# Reading a nanobody interface, swap by swap

The surface this nanobody covers is a mostly helical patch on a phosphopantetheine-binding protein from Actinoalloteichus. Leucines and valines fill much of it, with charged residues, mainly acidic, around them.

The target sequence, possibly one domain of the protein: MNHDHDHLENTLRDVLVSTLELGVPRDTVPARGLLDTLGLDSVSCVRFLLAVEREFDIEIGDEDLTPQLVDDLAVLADYVRARTSTANTG

The starting nanobody: QVQLAESGGGLVQAGGSLRLSCAASGRIDGFLRMGWFRQAPGKERDFVAGIIILKGTTYYADSVKGRFTITRDNYKNTLYLQMDSLKPEDTAVYYCKGYTFQTSRREWVDVWGQGTLVTVSS

In silico complex, binder last:
Amino acid sequence: MNHDHDHLENTLRDVLVSTLELGVPRDTVPARGLLDTLGLDSVSCVRFLLAVEREFDIEIGDEDLTPQLVDDLAVLADYVRARTSTANTG
Amino acid sequence: QVQLAESGGGLVQAGGSLRLSCAASGRIDGFLRMGWFRQAPGKERDFVAGIIILKGTTYYADSVKGRFTITRDNYKNTLYLQMDSLKPEDTAVYYCKGYTFQTSRREWVDVWGQGTLVTVSS
């Protein structure tokens, strides 16, 4: 497992917990099944993704929005990594 | 699921103004984006104006820039389209759209209103 990837997932956990004011330790946030485990609604999902955009200075295009992007931290981390190595040149 | 309902359409002379409203049955800040589209008879539905609800960033089709203004009111959960300097080519059914993640279905979806007819006579 890539250590940079584990760090990024934990940063995403911090963004999630802080942005949505969940009141739980980040280590209770699973890598997958976020929707069911945390009971997220549409407002929470939108706020989370926009907070990720702000945290990493990226734009998430509508063509890239998949169900997994809000439900799976590994998927989101991969997406952010791909964008932070190229997207900041624009 | 939040439902959208347009109002404010009607018949207006060229050069006139109309304000369209899109009332949501729930919170509009659950939409990543909202916008207005229009469909003239026999044509495809075309983008008119859009907004990123939480950021306030707005976008316009070239054909309406400077004439149309999109705004939102988060307290009333309503999206507006102010249409000024109307032309006969603006005649269309105008649709409100919201783009959101529907958690019960686990899908990113478009939510559309029923449409409101705008007729601009010369």

Structures and effects on binding all come from computer modelling, and none is measured. Residues are numbered sequentially along each chain, without an antibody numbering scheme. Each mutant is built on and compared with the reference, the best design so far.

## L54V/F101L

The binder's L54, in CDR2, lies against the target's R47 and L50. F101, in CDR3, nestles among the target's L35, C45, P67 and V70, with a backbone hydrogen bond to S42. True or false: L54V/F101L changes predicted binding very little?

False; predicted binding deteriorates sharply, and the mutant cannot be placed reliably on the target. Leucine may fill the hydrophobic hollow less well than a flat ring, though the two swaps cannot be separated here.

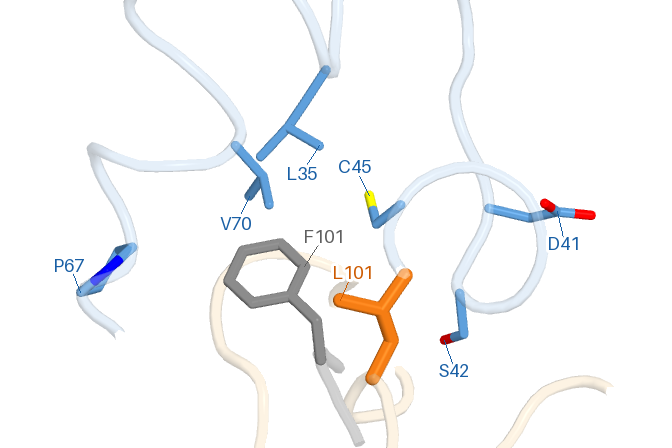
F101L laid onto the earlier pose near the target's L35, C45, P67 and V70, with the old side chain gray, the new one orange and target residues blue. Throughout, dashed lines are the polar contacts of just the one model drawn; the text goes by what most predictions agree on, which may be fewer bonds.

## D29E/G30A

In CDR1, D29 and G30 only graze the target's V43 and V46, and G30 also brushes S42. Briefly, how does D29E/G30A affect predicted binding?

It improves it, and this mutant becomes the reference. E29 now rests against the target's V43, and A30 against S42. Each swap adds a carbon, which may help close a small gap, but neither can claim the gain alone.

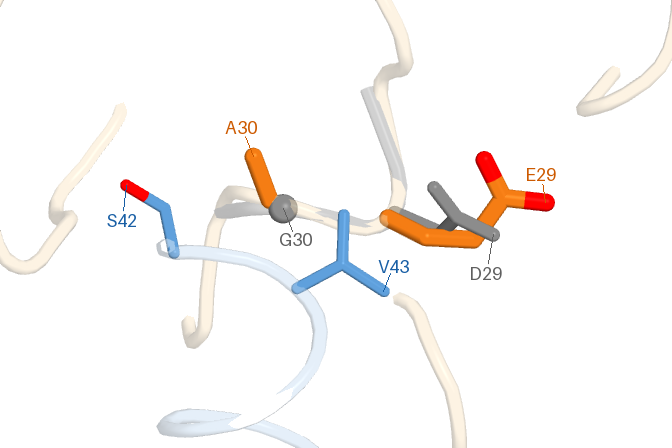
D29E and G30A beside the target's S42 and V43.

## E29D/D110T

The binder's E29 leans on the target's V43, while D110, in CDR3, makes no lasting contact. What does E29D/D110T do to binding?

It weakens predicted binding, so the reference stays. D29 still reaches the target's V43 and T110 remains out of contact, which leaves the loss unexplained by the contacts. Either the shorter acid or a change within CDR3 could be responsible.

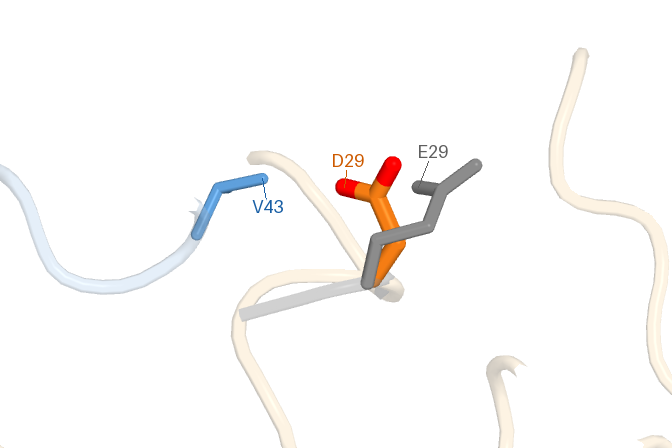
E29D next to the target's V43.

## I53V

The binder's I53 sits in CDR2 without consistently touching the target. Is the I53V mutant expected to retain less affinity than the reference?

No, it is predicted to retain about the same, and the swap is not kept. V53 also stays clear of the target, so the missing methyl group probably had little to do at the interface.

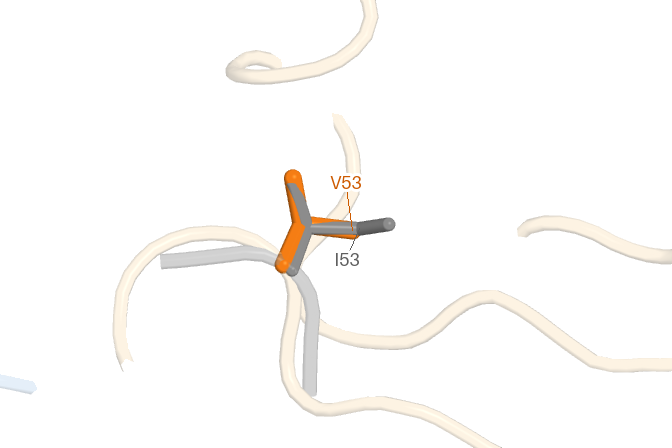
I53V, with no target residue close enough to draw.

## D110N

This swap removes the charge from the binder's D110, which has no regular partner on the target. True or false: D110N makes little difference to predicted binding?

True, and the reference is unchanged. N110 finds no partner either. The charge looks dispensable, which suggests that E29D/D110T suffered from the shorter residue at 29 or from something particular to threonine.

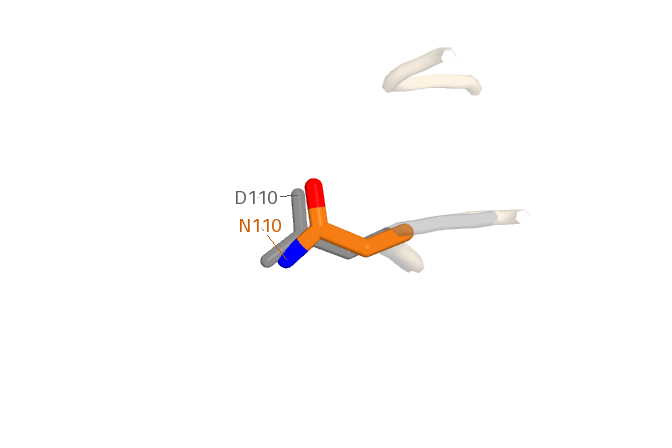
D110N, with no target residue near enough to show.

## L54E

Here an acid replaces the binder's L54, which rests on the target's R47 and L50. In short, what is the predicted effect on binding?

Essentially none, so L54 stays. E54 keeps the contact with the target's L50 and trades R47 for a salt bridge to the target's R54, while the binder's W108 picks up V46. Gains and losses may cancel. This tolerance also makes F101L the likelier cause of the L54V/F101L result.

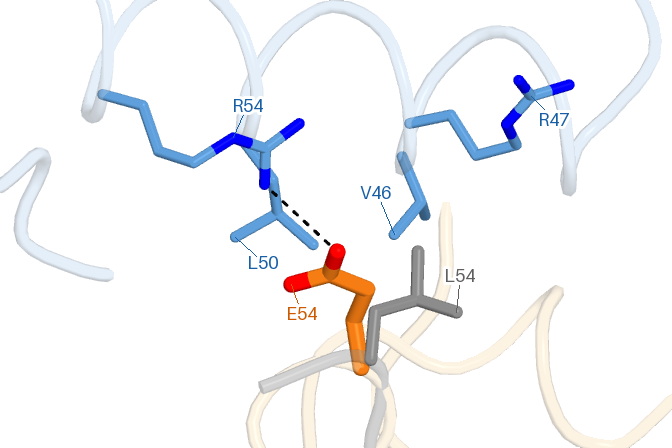
L54E among the target's V46, R47, L50 and R54.

## L32Y/R33D

In CDR1, L32 covers the target's V46 and L50, and R33 lies against the target's D62, forming a salt bridge. What does L32Y/R33D do to binding?

Predicted binding weakens greatly, and no dependable pose emerges. Aspartate would put a negative charge beside the target's D62, and tyrosine would bring a hydroxyl to a greasy surface. Either or both could be costly.

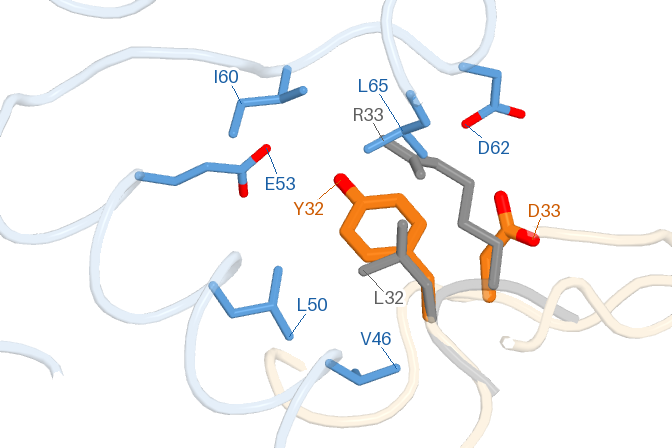
L32Y and R33D overlaid on the earlier pose, near the target's V46, L50, E53, I60, D62 and L65.

## Y99I

The binder's Y99, in CDR3, touches the target's D62 and L65. Does the Y99I mutant retain less predicted affinity than the reference?

No, it is predicted to hold more, and it becomes the reference. I99 touches only the target's D62, and the binder's L32 now reaches L65. The binder's R33 sits less snugly against D62, and K55 loses its salt bridge to the target's E53. The contacts alone do not explain the gain, though a smaller side chain may let CDR1 settle closer.

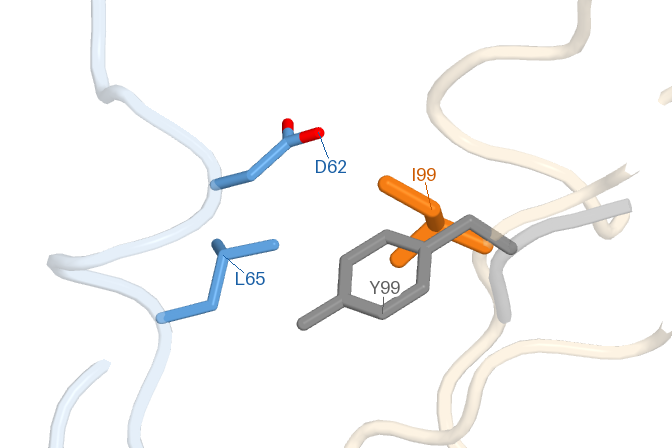
Y99I beside the target's D62 and L65.

## L54T/F101I

The binder's L54 still meets the target's R47 and L50, and F101 sits among L35, C45, P67 and V70. True or false: L54T/F101I leaves predicted binding nearly unchanged?

False; it is predicted to fall steeply, with no trustworthy placement of the binder. Since position 54 accepts glutamate, suspicion again falls on losing the ring at 101. Being hydrophobic may not be enough there.

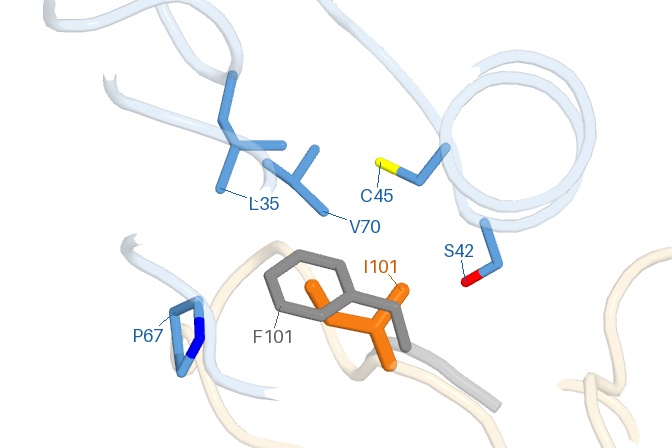
F101I with the target's L35, S42, C45, P67 and V70.

## L32I/E107R

The binder's L32 now spans the target's V46, L50 and L65, while E107, in CDR3, just skims P67. Put briefly, how does L32I/E107R affect predicted binding?

It impairs it severely, leaving the docking uncertain, and both swaps are dropped. Isoleucine branches closer to the backbone and may fit this patch poorly. The charge reversal at 107 could also disturb CDR3.

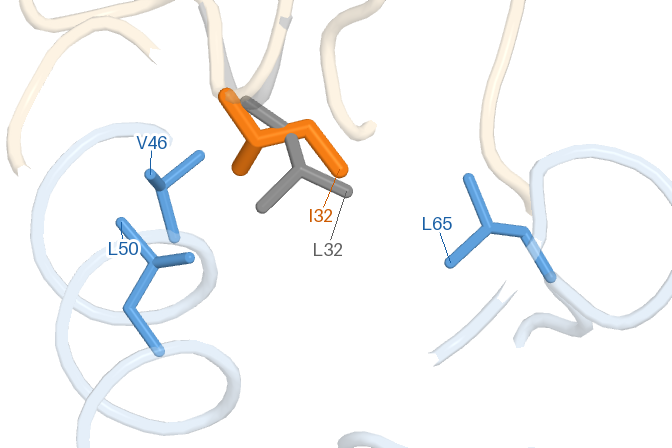
L32I superimposed on the earlier pose by the target's V46, L50 and L65.

## L54E with I99 in place

The reference now carries I99, and its L54 still contacts the target's R47 and L50. What does L54E do to binding in this setting?

Nothing notable; predicted binding holds steady and L54 is retained. E54 touches the target's L50 without bridging to the target's R54, while the binder's K55 regains its salt bridge with E53. These charge pairs seem to come and go with little consequence.

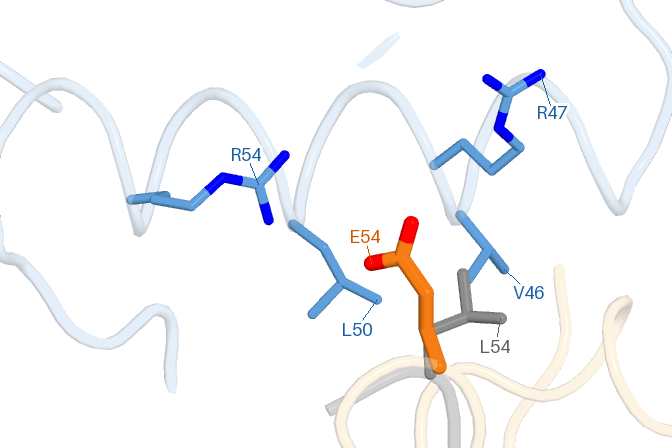
L54E near the target's V46, R47, L50 and R54.

## E29L/Y59F

In the current reference, E29 only brushes the target's V43 and V46, and Y59, in CDR2, lightly touches the target's E59. Is the E29L/Y59F mutant expected to retain less affinity?

Yes, far less by prediction, so neither swap is kept. L29 merely grazes the target's S42 and V43, F59 drifts out of contact, and the binder's I99 loses the target's D62. Such faint contacts hardly explain the drop, although the tyrosine hydroxyl may matter beside an acid.

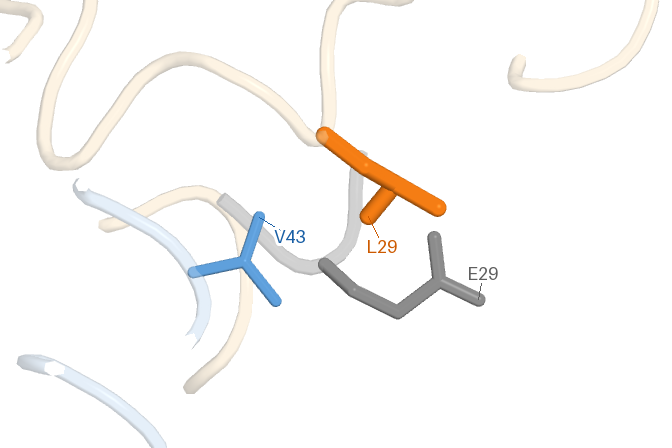
E29L beside the target's V43.

## L32F/I52V

The binder's L32 lies across the target's V46, L50 and L65, and I52, in CDR2, also meets L50. True or false: L32F/I52V barely changes predicted binding?

False; predicted binding improves, and this mutant is the new reference. F32 keeps the leucine's partners and adds the target's I60, while V52 still touches L50. The binder's R33, K55 and I99 recover their contacts with the target's D62, E53 and L65, respectively. A ring without a hydroxyl plausibly suits this nonpolar patch, and valine may make room for it, but the credit belongs to the pair.

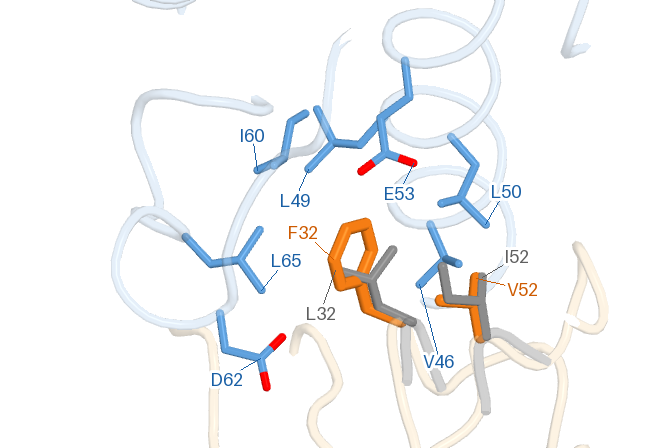
L32F and I52V near the target's V46, L49, L50, E53, I60, D62 and L65.

## R27Q/F31Y

In CDR1, R27 rests on the target's V43, and F31 has only a glancing contact with V46. Briefly, what is the predicted effect of R27Q/F31Y on binding?

There is none to speak of, and the reference stands. Q27 loosens its hold on the target's V43, and Y31 skims V46 as before. Neither the charge at 27 nor an added hydroxyl at 31 appears to matter much.

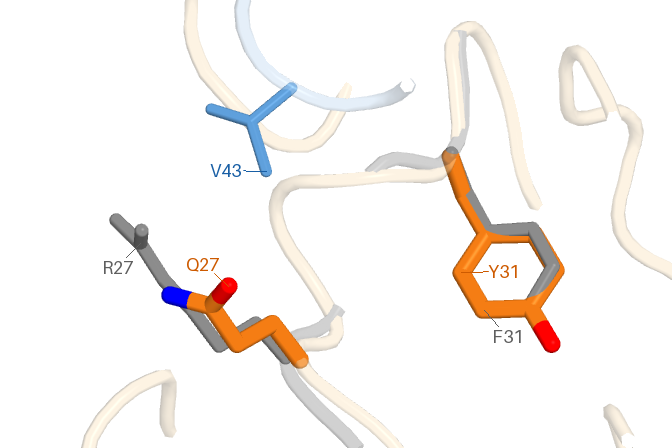
R27Q and F31Y with the target's V43.

## F31S/E107F

Both old binder residues make only light contact, F31 with the target's V46 and E107 with P67. What does F31S/E107F do to binding?

It weakens predicted binding drastically and is set aside. F107 does settle against the target's P67 and S31 still grazes V46, but the binder's I99 loses the target's L65. An added contact evidently need not mean a better design. The ring at 31 or the acid at 107 may support the binder's own loops.

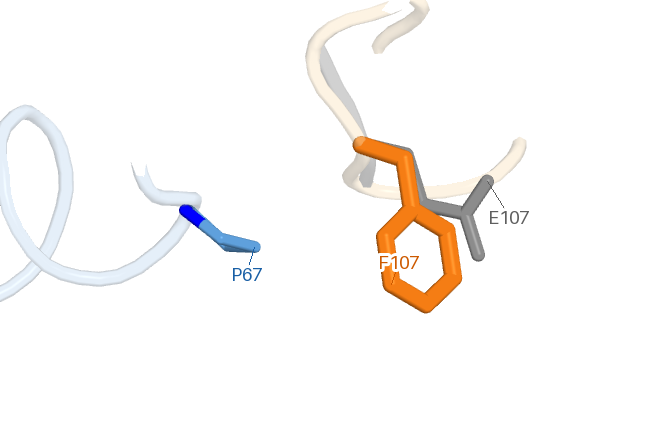
E107F beside the target's P67.

## R27G/F101W

The binder's R27 touches the target's V43, and F101 occupies the hollow formed by L35, C45, P67 and V70. Does the R27G/F101W mutant retain less predicted affinity than the reference?

Yes, it retains less and is not adopted. W101 keeps the old contacts, including the backbone hydrogen bond, and also presses against the target's S42. G27 loses the target's V43, the binder's T103 loses D41, and R33 gains a salt bridge to the target's E59. The hollow seems to admit a larger ring, but that bulk or glycine's flexibility may carry a cost.

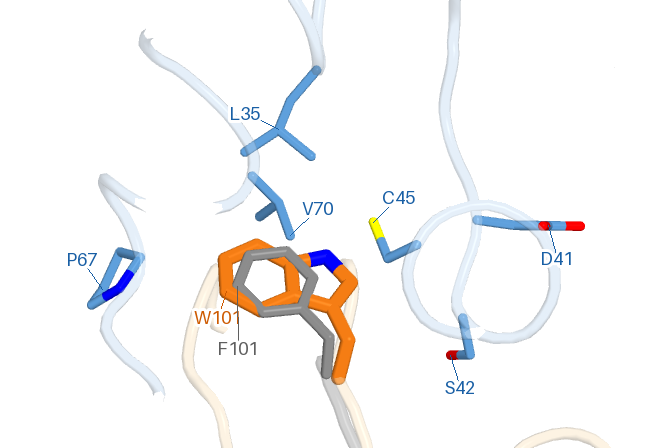
F101W among the target's L35, D41, S42, C45, P67 and V70.

## L54A/F101R

These swaps replace the binder's L54, against the target's R47 and L50, and F101, surrounded by L35, C45, P67 and V70. True or false: L54A/F101R has little effect on predicted binding?

False; predicted binding deteriorates badly, with no credible pose, and the reference remains. Arginine would push a charge into a nonpolar hollow. Every mutant lacking a ring at 101 has lost its pose, although each also changed position 54.

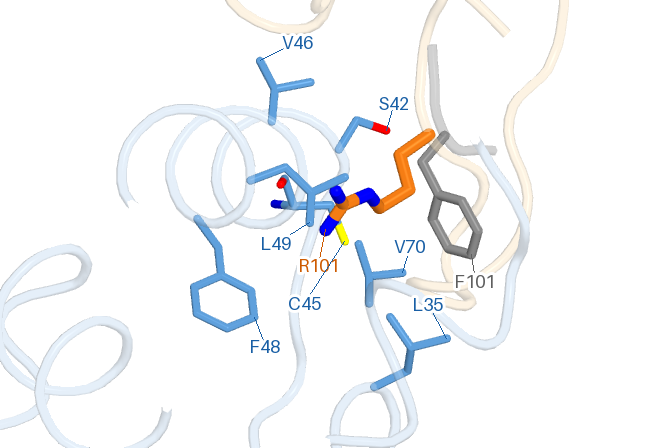
F101R placed on the earlier pose near the target's L35, S42, C45, V46, F48, L49 and V70.

## What this target wants

The best design carries D29E/G30A/L32F/I52V/Y99I and is predicted to bind far better than the starting nanobody.

Its sequence: QVQLAESGGGLVQAGGSLRLSCAASGRIEAFFRMGWFRQAPGKERDFVAGIVILKGTTYYADSVKGRFTITRDNYKNTLYLQMDSLKPEDTAVYYCKGITFQTSRREWVDVWGQGTLVTVSS

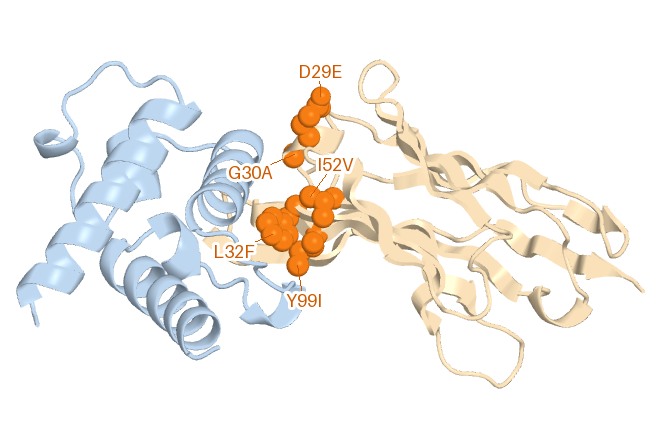
The final complex, with the target pale blue, the binder pale orange and the side chains that differ from the start as orange spheres.

The predictions favor aromatic rings on the target's hydrophobic surface. The binder's F101 fills the hollow of L35, C45, P67 and V70, and F32, paired with V52, covers V46, L50, I60 and L65. Nearby, isoleucine is preferred to tyrosine at binder position 99, and E29 with A30 suits the target's V43 and S42. The binder's W108, never swapped, lies on the target's V46, L49, L65 and T66.

Around this core, the modelled interface meets acids with basic or hydrogen-bonding side chains. The binder's R33 pairs with the target's D62, K55 with E53, R106 with D36 and D71, and Y59 with E59. There is some latitude elsewhere in the binder, where V53, E54, N110 and Q27 with Y31 make little predicted difference.

The predictions argue against a nonaromatic residue at binder position 101, an acid at 33, and isoleucine or tyrosine at 32. They also urge care with the lightly touching E29, F31, Y59 and E107. All these warnings come from paired swaps, so they identify suspects without isolating a cause.